The site on this alphaproteobacterial SET domain-containing protein poses a mixed chemical problem. It is built mostly from loops, where acidic side chains share the surface with small nonpolar patches, exposed backbone and a few basic groups. An antibody Fv must compensate for the water it displaces from the polar parts. All structures and binding outcomes here are computed, not measured.

Target: MAPGWRLSPGVLDTRPMATSSGGTRVEVKTSPLHGRGLFASTDIPAGALLGVYPLLILSHEDTERLKPTRIYHYVFYVDEREEDGAVRAAVAFGEISMCNHSPAANADFYVDAAAETVTLTSRVALKAGDEILIDYEDFADEAI

Starting Fv: VH: QVQLQESGPGLVKPSQTLSLTCSFSGFSLTTTGIKVGWIRQPSGKGLEWLAYINSRDKKYYNPSLKSRLTISKDTSKNQVSLKITSVTAADTAVYFCARDDSGAIGYWGQGTLVTVSS VL: DIQMTQSTSSLSASVGDRVTITCRASQRINNALAWYQQKPGKAVKLLIYYADNLESGVPSRFSGSGSGTDYTLTISSLQQEDFATYFCQQSLTYPFTFGQGTKLEIK

In silico complex, binder last:
């Protein structure tokens, strides 16, 4: 017989596995557009926080070293140095790095260089199964 | 409120350059996510997207016309201009200035007719 | 390029009727679909964006629906002022492309 110290019935840790910093609202799946993409896992109202993701901000020199690599397709622009236009990019840690681009962005992102984060929010209401898209060609004003 | 107004030549001869200007008010092209540009409609026909420009001077062109199109902006004047080189009768249309927010065109000008004729 | 098809070029209906206008994309467009109203002598007006979001100031009798490749604009009770041509437009990818239009005529 086990000792008398037991958790109450039903108190066992049956919670789902923790998800990324985007919580349970988003998931990475194969995208019909190309590659992998970020998808709403539940219905999401407009203006909702989808996630806050830490950034590793790269030096201008390290940014230049990444340009020929595959990872450069997954970075976020941070800023440009005024005197020569040299760019700093950042790597986001989390599912936002898999977000595909469209001119019909249904989500907004915001790079905060001081906080070293990128924030993802819904622009319109999303239904479960909708792919989350950003307009990556419109960078934060700090870089431009 | 937000308004866009086209100005153009009315009549252009074949092989010449068509120049259009959009003057807008109620916003400035300084905010991310906003694009301003041009859509045309030949008489009795559908709409054809031509070009957009954003606040960072990034330019988007319809590939079918890209070699003939030049879009530009003057942010201090709240103006966006389009040039179409080497025009033919196929370029006869009503030309609309448009403001796009995230893939939806919430604001349109009234349009200006441009006729290409000898 | 993504082709947008409105199979009906004109449609006649009476005031008070429920009217549906359909639009098909040549590939899935992730609800990146807008509906526009065009009247002669007037600026083009956005009605619906992102498939089913009603633009501010548009009467609630207008609604959008659909997903994937098939989309519908509905006018629940047709009014005299709804005489117009209606266009769908995809914005998933450049070039942006429009349906041919559906002209709504009142009997």
């Amino acid at each position: 017989m086990a000792p008398g110290w037991r958790l109450s019935p039903g108190v066992l840790d049956t919670r789902p596995m923790a998800t990324s910093s985007g919580g349970t609202r988003v998931e990475v799946k194969t995208s019909p557009l190309h590659g992998r993409g970020l998808f709403a896992s539940t219905d999401i109202p407009a203006g909702a926080l989808l996630g806050v993701y830490p950034l590793l901000i790269l030096s201008h020199e390290d940014t230049e070293r990444l340009k020929p690599t595959r990872i450069y397709h997954y970075v976020f622009y941070v800023d440009e140095r005024e005197e020569d236009g040299a760019v700093r990019a950042a790597v986001a840690f989390g599912e936002i790095s898999m977000c595909n681009h469209s001119p019909a962005a249904n989500a907004d992102f915001y790079v905060d260089a001081a906080a070293e984060t990128v924030t993802l929010t819904s622009r319109v209401a999303l239904k479960a199964g909708d792919e989350i898209l950003i307009d990556y060609e419109d960078f934060a004003d700090e870089a431009i | 409120q937000v308004q866009l107004q086209e100005s153009g030549p009315g009549l252009v001869k074949p092989s010449q350059t068509l120049s259009l200007t959009c003057s807008f008010s109620g916003f400035s092209l300084t905010t991310t996510g906003i694009k301003v540009g041009w859509i045309r409609q030949p008489s009795g026909k559908g709409l054809e997207w031509l070009a957009y420009i954003n606040s960072r001077d990034k330019k988007y062109y319809n590939p079918s016309l890209k070699s003939r199109l030049t879009i530009s902006k003057d942010t201090s004047k709240n103006q966006v201009s389009l040039k179409i080189t080497s025009v033919t009768a196929a370029d006869t249309a009503v030309y609309f200035c448009a403001r796009d927010d995230s893939g939806a065109i919430g604001y349109w000008g009234q349009g200006t007719l441009v006729t290409v004729s000898s | 390029d993504i082709q947008m098809t409105q199979s009906t070029s004109s449609l006649s209906a009476s005031v008070g009727d429920r009217v549906t206008i359909t639009c098909r994309a040549s590939q899935r467009i992730n609800n990146a679909l807008a509906w526009y109203q065009q009247k002669p002598g007037k600026a083009v007006k956005l009605l619906i964006y992102y498939a089913d979001n009603l633009e501010s100031g548009v009467p609630s009798r207008f609604s959008g629906s659909g997903s994937g490749t098939d989309y519908t604009l509905t006018i629940s009770s047709l009014q005299q002022e709804d005489f117009a041509t209606y266009f769908c437009q995809q914005s998933l990818t450049y070039p942006f492309t429009f349906g041919q239009g559906t002209k709504l005529e009142i009997k």

Numbering runs sequentially along each chain. Binder residues are marked VH or VL, and unmarked residues belong to the target.

## Round 1: VH 58 and 102

VH K58Q+S102E replaces a lysine lying against E137 and a serine hydrogen-bonded to R123. Following these substitutions, the Fv is predicted to bind much less tightly, so the start remains the working design. No reliable bound structure emerges, leaving no contacts to explain the loss.

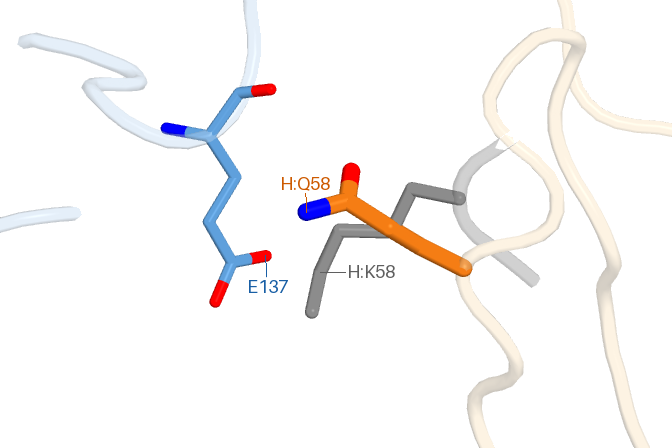
VH K58Q beside E137, with the old side chain gray, the new one orange and target residues blue. These views use one predicted model apiece and draw its polar contacts as dashes; the description keeps to bonds found in a majority of the models.

## Round 2: VH 32 and VL 91

VH T32E + VL S91A alters a threonine grazing D138 and a serine whose backbone bonds to that of A104. The predicted effect is negligible, and neither is kept. The glutamate sits near the like-charged D138, but new contacts, including a salt bridge from VH K35 to E137, may offset the repulsion. Alanine preserves the backbone bond, which needs no hydroxyl.

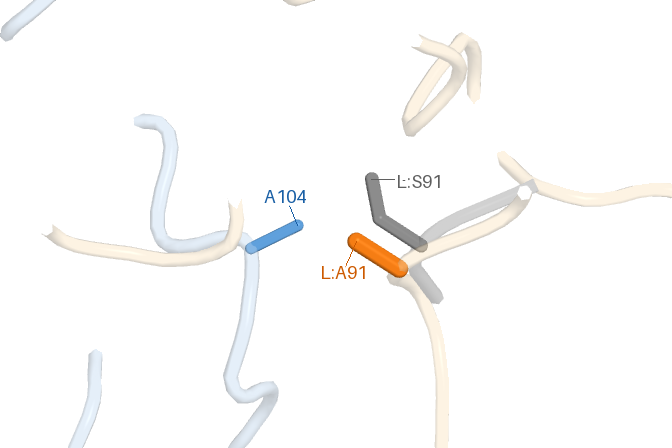
VL S91A beside A104.

## Round 3: VH 60, VL 50 and 92

In VH Y60K + VL Y50F+L92I, the outgoing VH tyrosine skims D138. The VL tyrosine hydrogen-bonds to N106 and touches V124, while the leucine contacts L33 and bonds through its backbone to S102. The computed verdict is a gain, and all three enter the working design.

Phenylalanine still covers N106 and V124, isoleucine retains leucine's contacts, and lysine finds no steady partner. The hydroxyl seems dispensable, and added positive charge may suit the acidic surface, but no substitution can be credited alone.

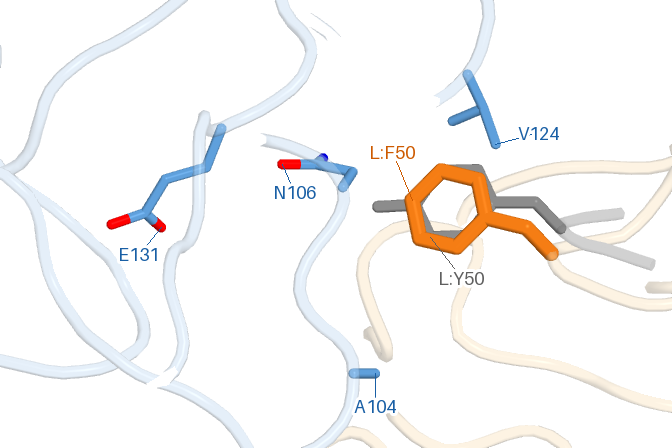
VL Y50F with A104, N106, V124 and E131.

## Round 4: VH 56 and 101, VL 50

VH R56K+D101P + VL F50W changes an arginine against D138, an aspartate brushing R123 and the ring over N106 and V124. Predicted binding is sharply reduced, and the set is dropped. Lysine still meets D138, but tryptophan loses N106 and proline makes no lasting contact. Proline may also distort CDR-H3.

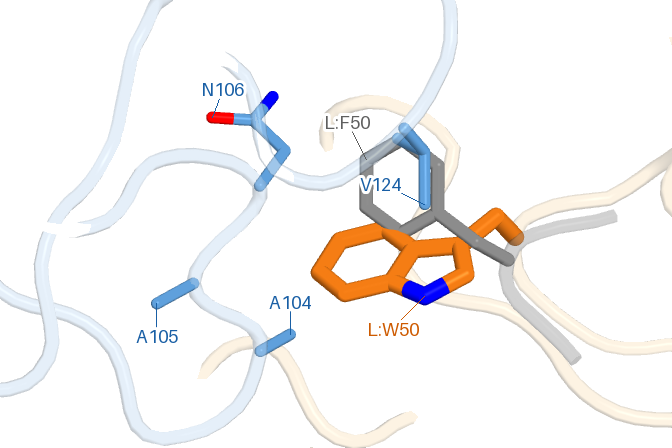
VL F50W with A104, A105, N106 and V124.

## Round 5: VH 54 and 59

VH N54R+K59R replaces an asparagine hydrogen-bonded to E137 and a lysine just reaching E142. With this pair, the Fv is expected to bind more tightly, and both are carried forward.

VH R54 forms salt bridges with D135, E137 and D138, while VH R59 stays peripheral. Around them, VH S55 bonds to D138, and VH K60 and VL Y94 engage E137. VH R54 is the likelier contributor, since its broad guanidinium group can serve several carboxylates at once.

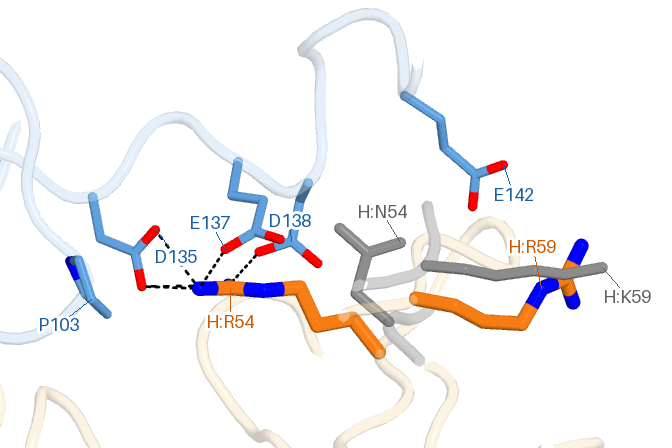
VH N54R+K59R with D135, E137, D138 and E142.

## Round 6: VH 55, VL 30 and 31

VH S55Y + VL N30T+N31G replaces the serine bonded to D138, an asparagine bonded to the E131 backbone and another grazing D130. The change is modelled as strongly unfavorable and is discarded. Tyrosine merely rests on D138, threonine hardly reaches E131 and glycine has no steady contact. The lost hydrogen bonds probably matter.

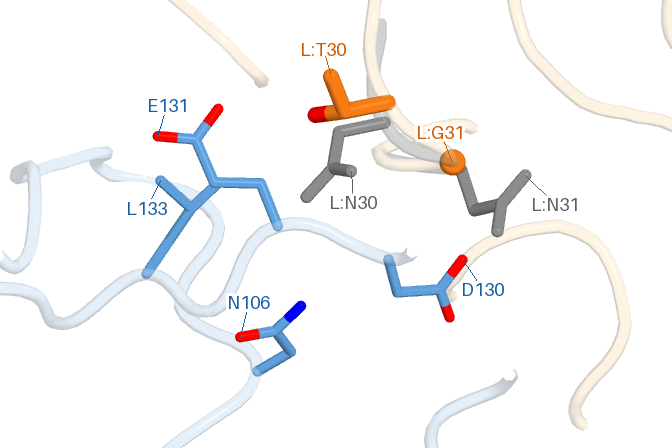
VL N30T+N31G with D130, E131 and L133.

## Round 7: VH 54 and 58, VL 94

VH R54K+K58H + VL Y94N alters the bridging arginine, a lysine contacting D138 and the A140 backbone, and a tyrosine spanning P103 and E137. The computed verdict is a large loss, and the working design stands. VH K54 bridges D135 and D138 but misses E137, histidine only brushes E137, and asparagine disengages. Shorter reach plausibly hurts at each position.

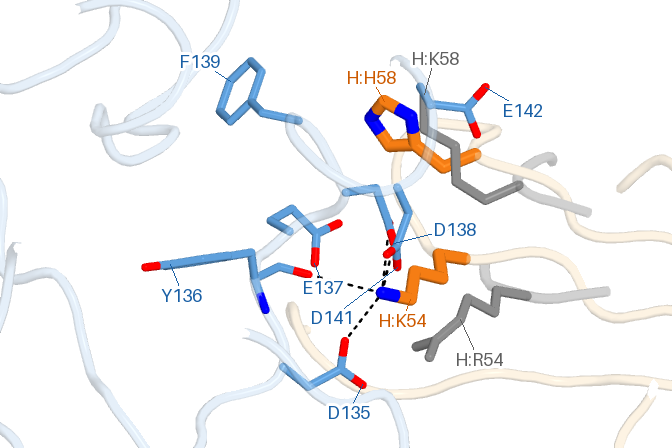
VH R54K+K58H with D135, E137, D138 and their neighbours.

## Round 8: VH 32, 54 and 59

VH T32S+R54N+R59K trims a threonine now against D138 and F139, and reverts both the bridging arginine and its peripheral partner. Modelled binding is reduced, so nothing is kept. Serine scarcely meets D138, lysine has no steady partner and asparagine offers only a hydrogen bond to D138, probably a poor exchange for salt bridges.

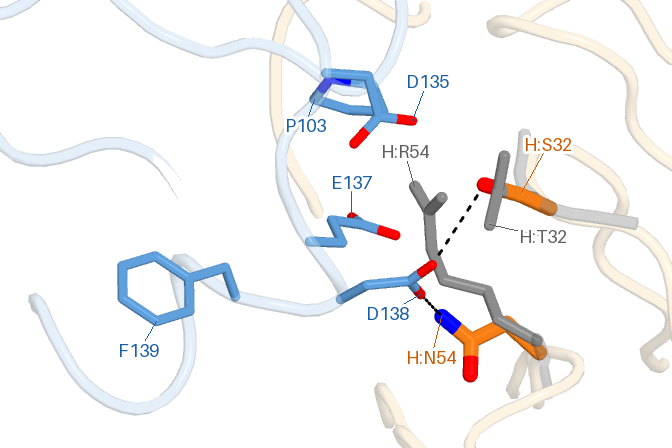
VH T32S+R54N with D135, E137, D138 and F139.

## Round 9: VH 54 and VL 91

VH R54S + VL S91A changes the arginine in the acidic cluster and the serine bonded to A104. This Fv is predicted to bind less tightly and is set aside. VH S54 only skims E137, while the A104 backbone bond survives. Because VL S91A was part of a neutral pair earlier, suspicion falls on losing the arginine.

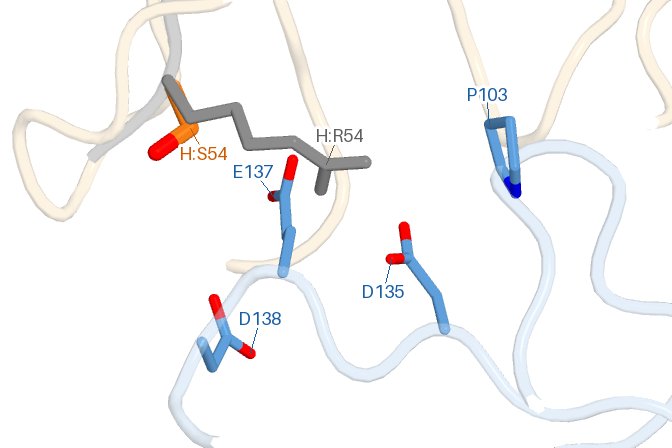
VH R54S with P103, D135, E137 and D138.

## Round 10: VH 54 and VL 50

VH R54S + VL F50Y replaces the same salt-bridging arginine and the ring covering A104, A105, N106 and V124. The pair is computed to be unfavorable and is not adopted. Serine hydrogen-bonds to D138 and tyrosine to the A105 backbone, but these bonds apparently cannot replace the charge pairing.

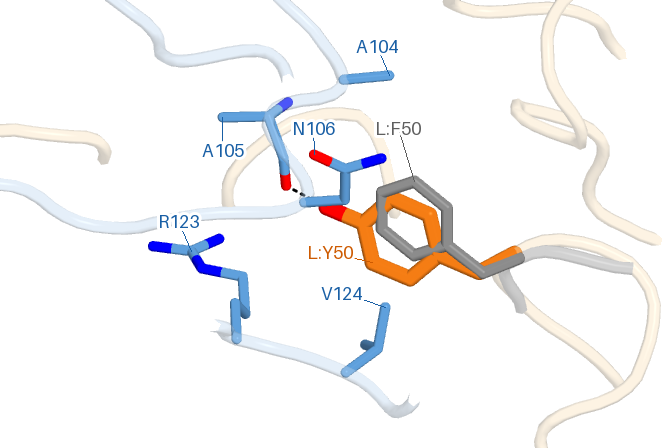
VL F50Y with A104, A105, N106 and V124.

## Round 11: VH 35 and 54, VL 96

VH K35Y+R54K + VL F96I changes a lysine paired with D135, the bridging arginine and a phenylalanine against P103. The predicted verdict is a loss, leaving the working design unchanged. Tyrosine hydrogen-bonds to D135 and E137, VH K54 pairs only with D135, and isoleucine loses P103. Weaker electrostatics and poorer nonpolar contact may both contribute.

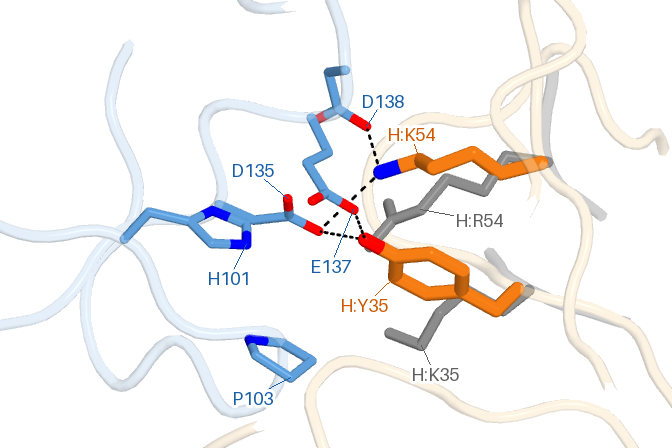
VH K35Y+R54K with P103, D135, E137 and D138.

## Round 12: VH 54 and 57

VH R54S+D57N removes the bridging arginine and an aspartate at the edge of E142. Expected binding is reduced, and the pair is dropped. Serine bonds to E137, and asparagine holds no contact. Net charge is unchanged, suggesting that the placement of the positive charge matters.

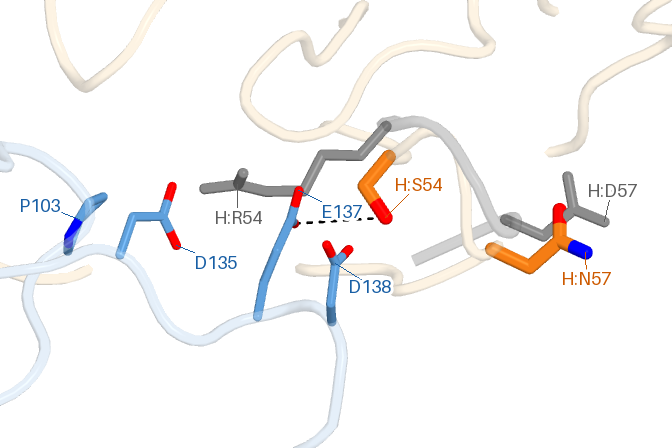
VH R54S+D57N with D135, E137 and D138.

## Round 13: VH 54, VL 30 and 91

VH R54N + VL N30T+S91G replaces the bridging arginine and the residues bonded to the E131 and A104 backbones. The resulting Fv is predicted to bind far less tightly and is rejected. Asparagine bonds only to D138, and threonine trades E131 for L133. Glycine keeps the A104 bond but may loosen CDR-L3, compounding those losses.

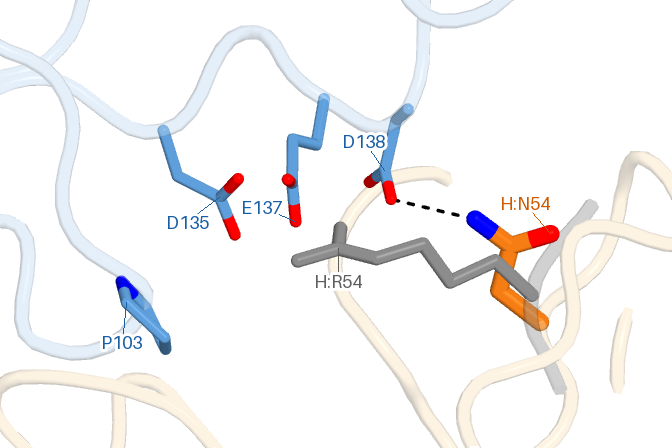
VH R54N with P103, D135, E137 and D138.

## Round 14: VH 58, VL 50 and 94

VH K58R + VL F50T+Y94L alters the lysine at D138 and A140, the ring over A104–N106 and V124, and the tyrosine at P103 and E137. The set is modelled as highly unfavorable and is not kept. Arginine engages D138 and D141, but threonine loses the target and leucine retains only P103. Lost aromatic surface is a likely cause.

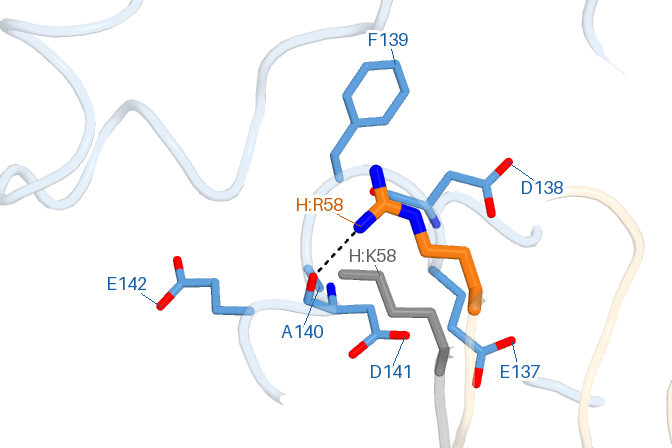
VH K58R with D138, A140 and D141.

## Round 15: VH 103 and VL 50

VH G103Y + VL F50W enlarges a glycine bonded backbone to backbone with P103, and the ring over A104–N106 and V124. The computed verdict is a loss, so the working design stays. Tryptophan keeps its patch and bonds to the A105 backbone. Tyrosine leans on R123 and gives up the P103 bond, while its neighbours gain backbone bonds. CDR-H3 may rearrange at a cost, though the contacts alone do not settle this.

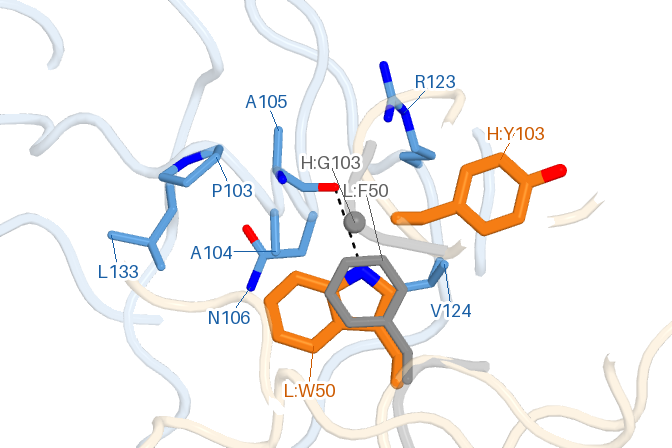
VH G103Y + VL F50W with P103, A105, R123 and V124.

## What the target asks of a binder

The best design comes from round 5 and carries VH N54R+K59R+Y60K + VL Y50F+L92I. It is predicted to bind more tightly than the start, with a confidently modelled interface.

Final Fv: VH: QVQLQESGPGLVKPSQTLSLTCSFSGFSLTTTGIKVGWIRQPSGKGLEWLAYIRSRDKRKYNPSLKSRLTISKDTSKNQVSLKITSVTAADTAVYFCARDDSGAIGYWGQGTLVTVSS VL: DIQMTQSTSSLSASVGDRVTITCRASQRINNALAWYQQKPGKAVKLLIYFADNLESGVPSRFSGSGSGTDYTLTISSLQQEDFATYFCQQSITYPFTFGQGTKLEIK

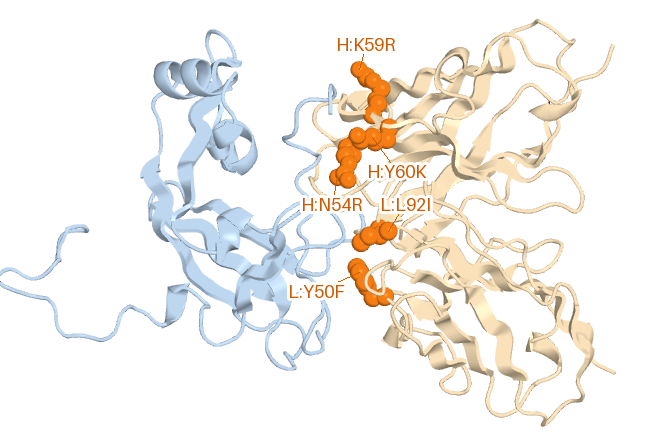
The final complex, with the target pale blue, the binder pale orange and side chains that differ from the start as orange spheres.

The predictions favor positive charge placed directly against D135, E137 and D138: arginine at VH 54, supported by lysines at VH 35 and 58 and a hydrogen-bonding serine at VH 55. They also favor aromatic cover for P103–N106 and V124, from phenylalanines at VL 50 and 96 and tyrosine at VL 94, with an aliphatic residue at VL 92 against L33. VH G103, VL N30 and VL S91 supply bonds to the target's backbone, and VL D52 pairs with K127.

They disfavor every tested variant that replaces VH R54, even with lysine, as well as those that remove these VL aromatic rings, put tryptophan at VL 50 or put threonine at VL 30. Because the substitutions all come in combinations, each positional preference is an inference, with arginine at VH 54 the best supported.